Fitting a nanobody to a cupin protein

How do you bind a surface where greasy side chains lie among long, flexible, charged ones? That is the problem posed by this site on a cupin type-2 domain-containing protein. Covering its leucines is generally favorable, but any lysine, arginine or glutamate that loses water along the way needs a polar partner in return.

The target sequence: MSGKEPYASEDEFKKRVIHYPQVPLTELVPGSNSHLVFGERAMVSFLTMSANSYFPPHRHEAEQIMTVIEGYMDEIIEGKLYRVKKGDVIILPSNIEHGGRLREVDCKVIDIFIPPREDYREKYLKTLEKAKKGKN

The starting nanobody: QVQLQESGGGLVQAGGSLRLSCAASGSLSVQFVMGWYRQAPGKQRELVAAIIGYSYTYYANSVKGRFTISRDNAANTVYLQMNSLKPEDTAVYYCNVNTPDSEDDVEDYWGQGTQVTVSS

A model of the two together, with the target as the first chain:
């Protein structure tokens, strides 16, 4: 006897599944825009960095794992340039100085932060505030 | 469709406490933002406190250390515990939910508002 597949209800689905392109874009720095998704102990950033832009060197307590999914760029790590391309995974330990220099093409990456970044949470709230005012 | 039911407002003396609650009915995305805004007479509406997803919280500087936002996961209910109330906290408080329910839009839902009045 076959049974029906136990698919989640729409309510159950929404409690666990986010379609990330629907998340409003948050500007992290000029030329860098992200769909920010927050888990309990980690967050994910679906980031597009525009050609010829610059992500200034900075540091943060969260560990960052960056996966390049489209294009290429020069990642700056402790003052050294690392040419990274689609399929590369960059490991950025807590508080390491890093940034990015974009060349002639856009670069798309998925960043994982552990734990979630508080400064990105605040930027996300500001993005939602702008969306509310823009519709009214 | 999300409907919001607020409660807990009232009149209180300065230094007192109130607890607001907001129950949401309907389907909510796991990445919803639920929170409280307030509007005093003649002023623009301002964000007071919010929860993003599981337990991430935000507080306006004017209320940090005095207000605490919390959530009952089982009941889709958010609370605002307001301690050490001041006359300048007098306002209508609105519950708000944002959820990404459409491809290009953020669904934005508001409660009816509940009056908080803090006397000196």
């Amino acid at each position: 006897m076959s049974g029906k597949e136990p698919y989640a209800s729409e309510d159950e689905f929404k409690k666990r599944v986010i379609h990330y392109p629907q998340v409003p874009l948050t500007e992290l720095v000029p030329g860098s825009n992200s769909h920010l998704v927050f888990g309990e102990r980690a967050m994910v950033s679906f980031l597009t960095m525009s050609a010829n832009s610059y992500f200034p060197p900075h540091r943060h307590e969260a560990e960052q794992i960056m996966t390049v999914i489209e294009g290429y760029m020069d990642e700056i790590i402790e003052g050294k340039l690392y040419r990274v391309k689609k399929g590369d995974v960059i490991i950025l330990p807590s508080n390491i100085e890093h940034g990015g220099r974009l060349r002639e093409v856009d670069c798309k990456v998925i960043d994982i932060f552990i734990p979630p970044r508080e400064d990105y949470r605040e930027k996300y709230l500001k993005t939602l505030e702008k969306a509310k005012k823009g519709k009214n | 469709q999300v409907q919001l039911q607020e409660s807990g407002g009232g009149l209180v003396q300065a230094g007192g406490s109130l607890r607001l609650s907001c129950a949401a009915s309907g389907s909510l995305s796991v990445q919803f933002v639920m929170g409280w805004y307030r509007q005093a007479p003649g002023k623009q509406r301002e964000l007071v406190a919010a929860i993003i997803g599981y337990s991430y919280t935000y507080y306006a500087n004017s209320v940090k250390g005095r207000f605490t936002i919390s959530r009952d996961n089982a009941a889709n209910t958010v609370y605002l515990q307001m301690n050490s109330l001041k006359p300048e906290d007098t306002a209508v408080y609105y519950c708000n939910v944002n959820t990404p329910d459409s491809e290009d839009d953020v669904e934005d839902y508001w409660g009816q508002g509940t009056q908080v009045t803090v006397s000196s």

Residues are numbered sequentially along each chain, not by an antibody scheme. Every substitution is in the binder, and each mutant is built on the running best and compared with it. The structures and verdicts all reflect how a prediction model sees the interface, and none is a laboratory measurement.

Problem: What happens with Val33 to Ile in CDR1 and Tyr54 to Lys in CDR2?

Solution: The mutant ranks lower. In the starting design, Val33 rests against target Leu128, and Tyr54 against target Gly39 and Glu40. The mutant cannot be placed reliably, so neither the extra bulk nor the new charge can be singled out.

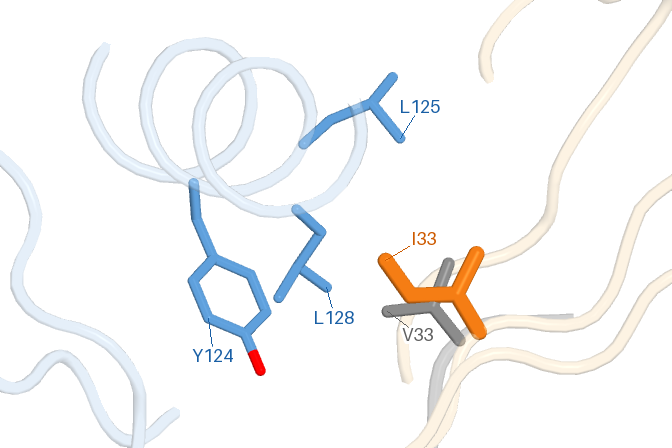
Val33 to Ile, with the old side chain gray, the new one orange, and target Tyr124, Leu125 and Leu128 blue. Each close-up shows one of several predicted models, with close polar atoms joined by dashes; the discussion ignores those that don't recur across predictions.

Problem: How about Ser27 to His in CDR1, with Asn96 to Val and Asp105 to Thr in CDR3?

Solution: Predicted binding is reduced. The original residues all have charged partners: Ser27 hydrogen-bonds to target Asp11, Asn96 to target Lys132, and Asp105 forms a salt bridge with target Lys135. No dependable structure emerges, though valine's side chain cannot hydrogen-bond and threonine carries no charge.

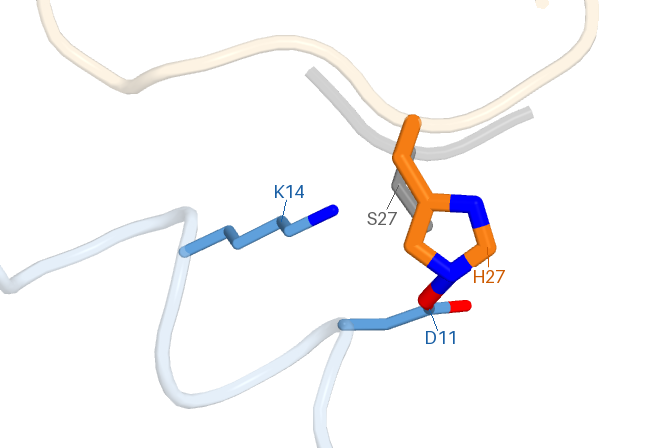
Ser27 to His beside target Asp11 and Lys14.

Problem: What do Asp105 to Ser and Glu107 to Asp do in CDR3?

Solution: The pair ranks higher and becomes the running best. Position 105 gives up its salt bridge, but Asp107 pairs with target Lys133 and Lys135, where the glutamate had no lasting partner. Binder Asp101 loses its bridge to target Lys14, while the loop gains backbone hydrogen bonds to target Gln22 and Leu25. The benefit may come from the whole loop settling differently.

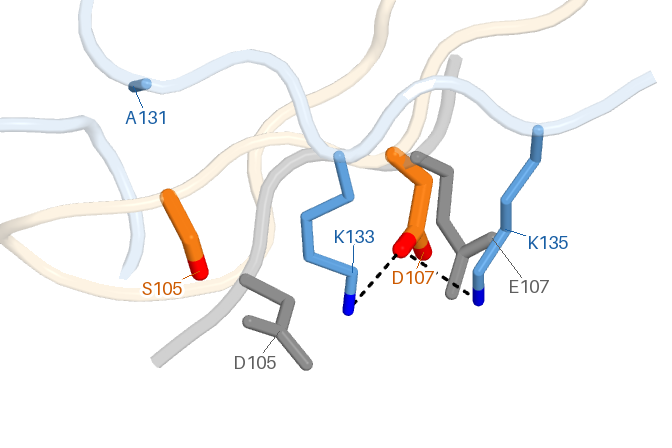
Asp105 to Ser and Glu107 to Asp near target Lys133 and Lys135, with the old binder overlaid on the new pose.

Problem: What follows from Ser27 to Arg and Asn96 to Leu?

Solution: This mutant scores far below the running best, with no trustworthy placement. Both mutants that replace these two residues fare worse, suggesting that their hydrogen bonds to target Asp11 and Lys132 matter, although neither position is tested alone.

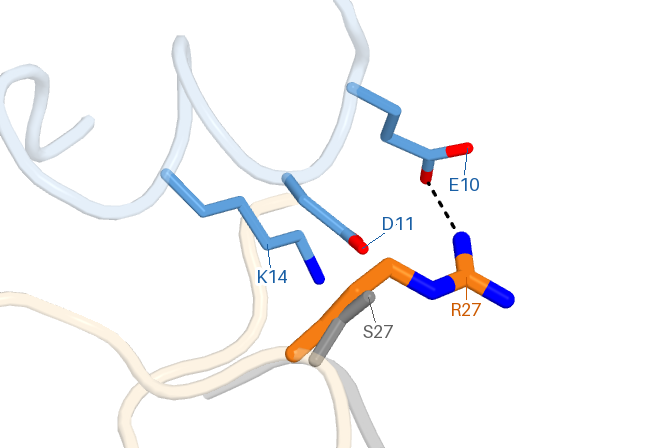
Ser27 to Arg near target Glu10, Asp11 and Lys14.

Problem: How does Val30 to Gln fare alongside Ser105 to Met?

Solution: The calculation strongly disfavors it. Val30 nestles against target Lys15, Arg16 and Ile18 while its backbone bonds to that of target Lys14. Ser105 only grazes the target. A longer residue at 30 might crowd that backbone bond, but the mutant's structure is too uncertain to tell.

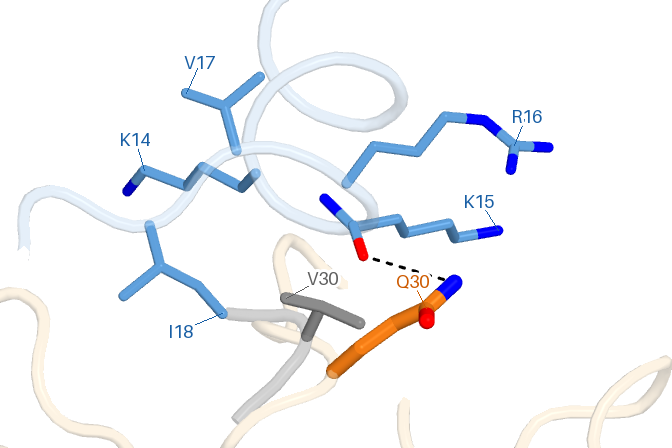
Val30 to Gln against the target stretch from Lys14 to Ile18.

Problem: What about Ser29 to Gly, Tyr56 to Asp and Ser102 to Tyr, one in each CDR?

Solution: The combination ranks lower. Beforehand, Ser29 is peripheral, Tyr56 leans on target Arg121, and Ser102 shares a backbone hydrogen bond with target Gln22. Aspartate could in principle pair with the arginine, but there is no reliable arrangement to inspect.

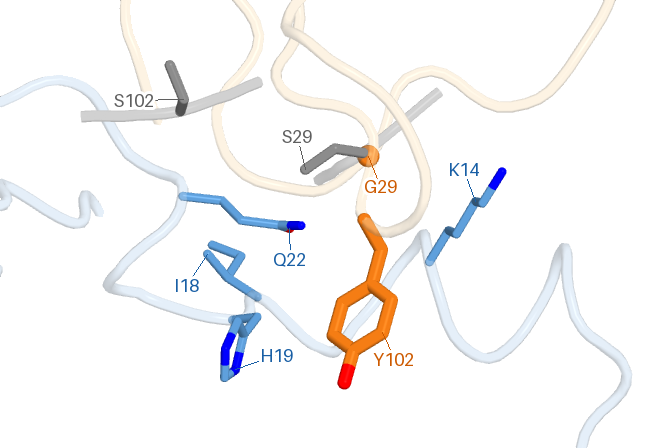
Ser102 to Tyr and Ser29 to Gly, overlaid on the earlier pose near target Lys14, Ile18 and Gln22.

Problem: Where do Tyr56 to Ser and Glu103 to Ala lead?

Solution: Predicted binding improves, and both are kept. Ser56 hydrogen-bonds to target Arg121, replacing the ring's packing with a polar contact. Ala103 preserves the backbone bond and packing with target Leu25, so the glutamate's charge appears dispensable. Binder Tyr54 meanwhile loses contact with target Gly39 and Glu40.

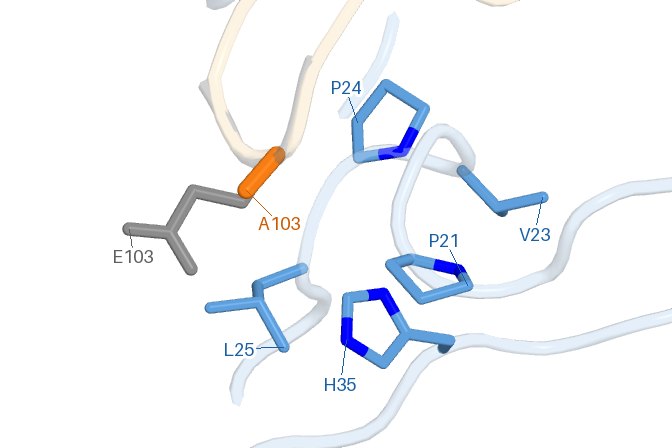
Glu103 to Ala near target Pro24, Leu25 and His35.

Problem: What comes of Asn98 to Val, Asp101 to Ala and Asp104 to Tyr, all in CDR3?

Solution: Predicted binding is essentially unchanged, so the running best stays. Val98 reaches target Leu128 and Tyr104 meets target Leu25, while position 101 remains marginal. The added packing may be offset elsewhere, as binder Gln31 loses its hydrogen bond to target Tyr124.

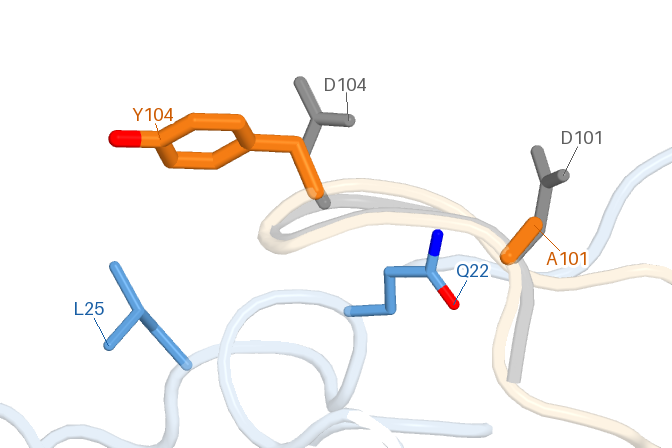
Asp104 to Tyr and Asp101 to Ala with target Gln22 and Leu25.

Problem: How do Gln31 to Glu, Asp101 to Pro and Ser102 to Thr compare?

Solution: They rank far lower. Gln31 in CDR1 lies against target Ile18 and Val37 and hydrogen-bonds to target Tyr124 and the backbone of Leu36 and Phe38. Glutamate would put a charge there and remove a hydrogen bond donor, while proline could distort CDR3. Without a credible model of the complex, either explanation remains possible.

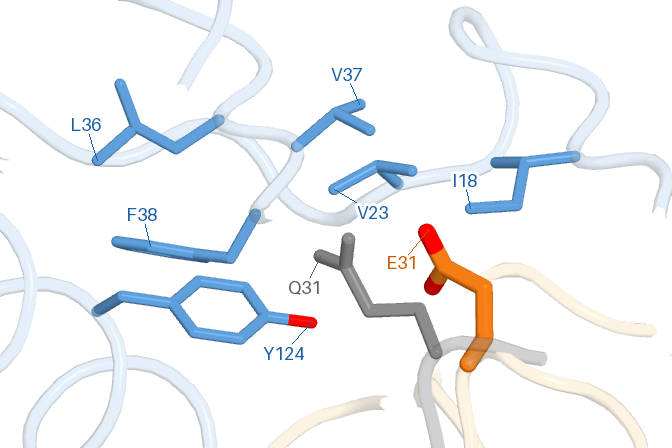
Gln31 to Glu among target Ile18, Leu36, Val37, Phe38 and Tyr124.

Problem: What is the effect of Val30 to Leu, Tyr54 to Phe and Ser102 to Gln?

Solution: The mutant scores below the running best. Leu30 keeps its packing but loses the backbone bond to target Lys14, and neighboring Gln31 loses its bonds to the target backbone. Phe54 lacks the hydroxyl that bonded to the backbone of target Lys15, and Gln102 drops the backbone bond to target Gln22. Together, these lost bonds plausibly explain the decline.

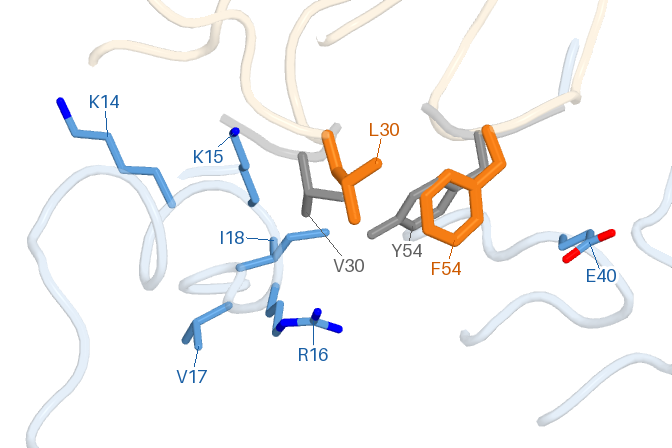
Val30 to Leu and Tyr54 to Phe near target Lys14, Lys15, Ile18 and Glu40.

Problem: What happens with Ser55 to Asn, Asn98 to Gln and Asp108 to Glu?

Solution: The calculation disfavors the set. Asn55 gains a bond to the backbone of target Glu40, Gln98 contacts target Leu128 and Lys132, and Glu108 retains the salt bridge to that lysine. These contacts do not explain the result, though binder Asn96 losing its bond to the same lysine may contribute.

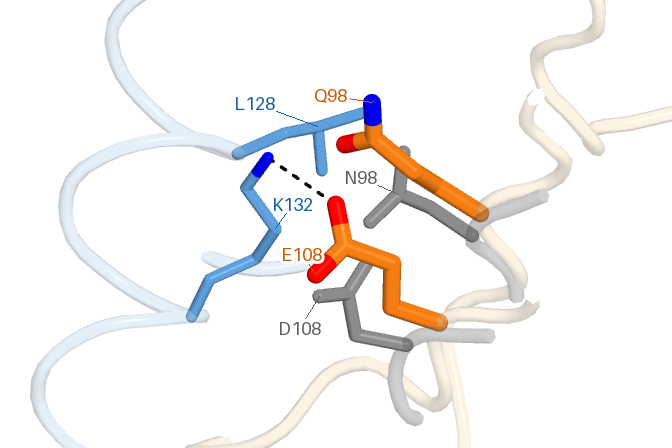
Asn98 to Gln and Asp108 to Glu beside target Leu128 and Lys132.

Problem: And Val106 to Tyr with Asp108 to Asn?

Solution: Predicted binding is sharply reduced. Val106 fits against target Pro24, Ala131 and Lys132, and Asp108 pairs with that lysine's charge. The mutant finds no convincing position, perhaps because the ring is too large, the salt bridge is gone, or both.

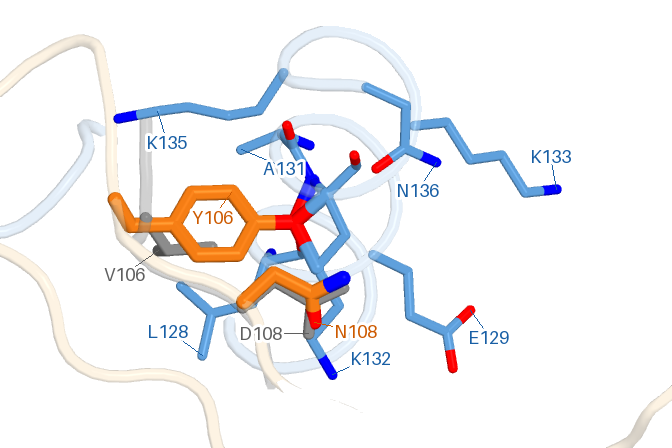
Val106 to Tyr and Asp108 to Asn near target Ala131, Lys132 and Lys135.

Problem: What do Val30 to Ala, Asn98 to Thr and Asp104 to Tyr bring?

Solution: This mutant scores above the running best and replaces it. Ala30 keeps valine's contacts with less bulk, and Tyr104 lies on target Leu25. Thr98 touches target Leu128 and Lys132 and hydrogen-bonds to the lysine, which the similarly shaped Val98 could not do. Tyr104 also appeared in the mutant that tied, so it may not be enough by itself.

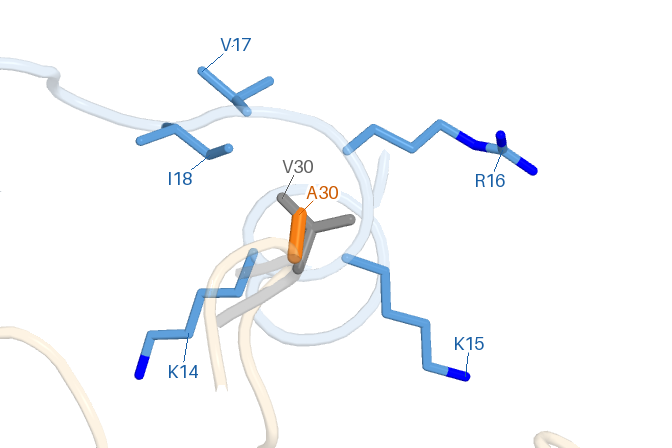
Val30 to Ala against target Lys14, Lys15, Arg16 and Ile18.

Problem: How do Ile52 to Phe and Tyr104 to His fare?

Solution: They rank lower. Ile52 in CDR2 sits among target Phe38, Arg121, Tyr124 and Leu125, and the flat phenylalanine ring loses the Tyr124 contact. His104 only skims target Leu25, and binder Tyr54 loses its bond to target Lys15. Poorer packing at either site could be responsible.

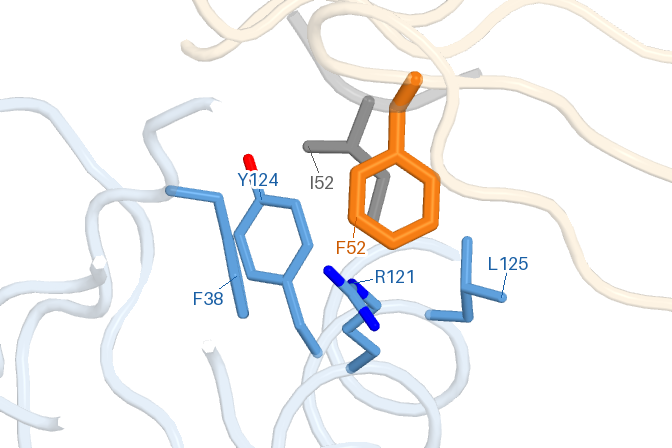
Ile52 to Phe among target Phe38, Arg121, Tyr124 and Leu125.

Problem: What about Ser29 to Phe, Thr99 to Asn and Asp101 to Ala?

Solution: The calculation strongly favors this mutant, and all three carry forward. Where serine hardly reached the target, Phe29 spreads across target Asp11, Lys14 and Lys15, plausibly using the lysines' hydrocarbon stems. Positions 99 and 101 still make little or no contact. CDR2 also gains contacts with target Phe38, Glu40 and Leu125, while a few others slip away. The ring is the likeliest contributor, but it is not tested alone.

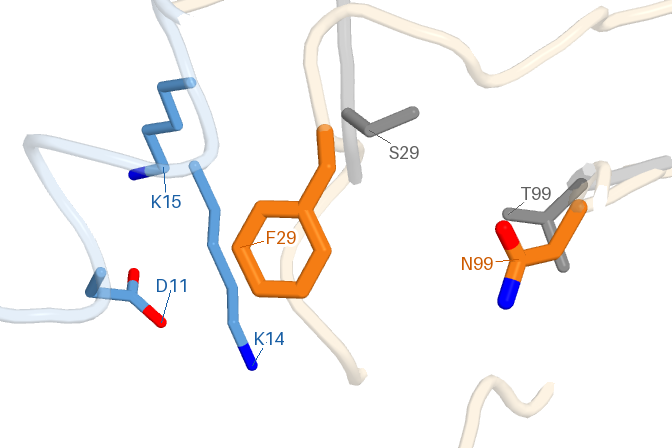
Ser29 to Phe and Thr99 to Asn, with target Asp11, Lys14 and Lys15.

Problem: What follows from Leu28 to Val and Thr57 to Ile?

Solution: Predicted binding is reduced. Position 28 still just brushes target Lys15, and the backbone at 57 still bonds to target Arg121. The cost seems indirect: binder Phe29 loses its packing with target Asp11 and Lys15, and binder Ala50 parts from target Leu125.

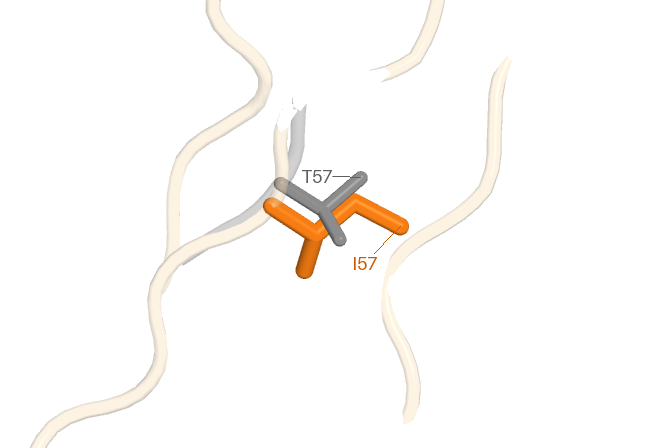
Thr57 to Ile, with no target residue near enough to be drawn.

Problem: Where do Phe29 to Met, Tyr54 to Phe and Thr98 to Gly lead?

Solution: The mutant ranks far lower and is set aside. Of the ring's partners, Met29 retains only target Lys14. Phe54 and Gly98 both lack a hydroxyl, and their hydrogen bonds to target Lys15 and Lys132 disappear. Binder Asp108 also loses a salt bridge to target Lys135, and new CDR3 contacts with target Ala131 and Lys133 apparently do not compensate.

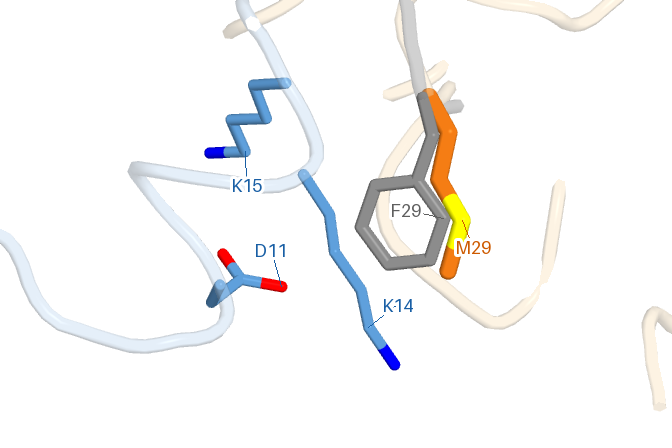
Phe29 to Met beside target Asp11, Lys14 and Lys15.

The overall best is the mutant that introduces Phe29, and it ranks far above the start with a confidently predicted interface. Its new residues are Phe29, Ala30, Ser56, Thr98, Asn99, Ala101, Ala103, Tyr104, Ser105 and Asp107.

Its sequence: QVQLQESGGGLVQAGGSLRLSCAASGSLFAQFVMGWYRQAPGKQRELVAAIIGYSSTYYANSVKGRFTISRDNAANTVYLQMNSLKPEDTAVYYCNVTNPASAYSVDDYWGQGTQVTVSS

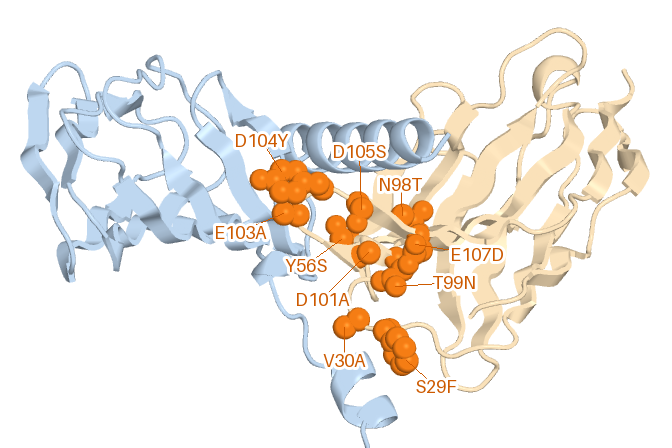
The whole final complex, with the target pale blue, the binder pale orange and side chains that differ from the start as orange spheres.

So what does this target want? Since the substitutions come in groups, preferences at single positions are inferences. In CDR1, the predictions favor serine at 27 for target Asp11, an aromatic ring at 29 over target Lys14 and Lys15, a small residue at 30 and neutral glutamine at 31. In CDR2, they favor branched Ile52 on the patch around target Phe38 and Leu125, with hydroxyls at 54 and 56 for the target's Lys15 backbone and Arg121.

CDR3 is modelled holding target Gln22 and Leu25 through its backbone, with Tyr104 covering the leucine. Around target Lys132, the predictions favor hydrogen bonds from framework Tyr37 and from Asn96 and Thr98, a compact Val106, and an aspartate at 108 that can pair with target Lys132 or Lys135. They disfavor mutants that add bulk at 30, 52 or 106, put a charge at 31, or strip away the polar groups that meet the target's lysines and backbone.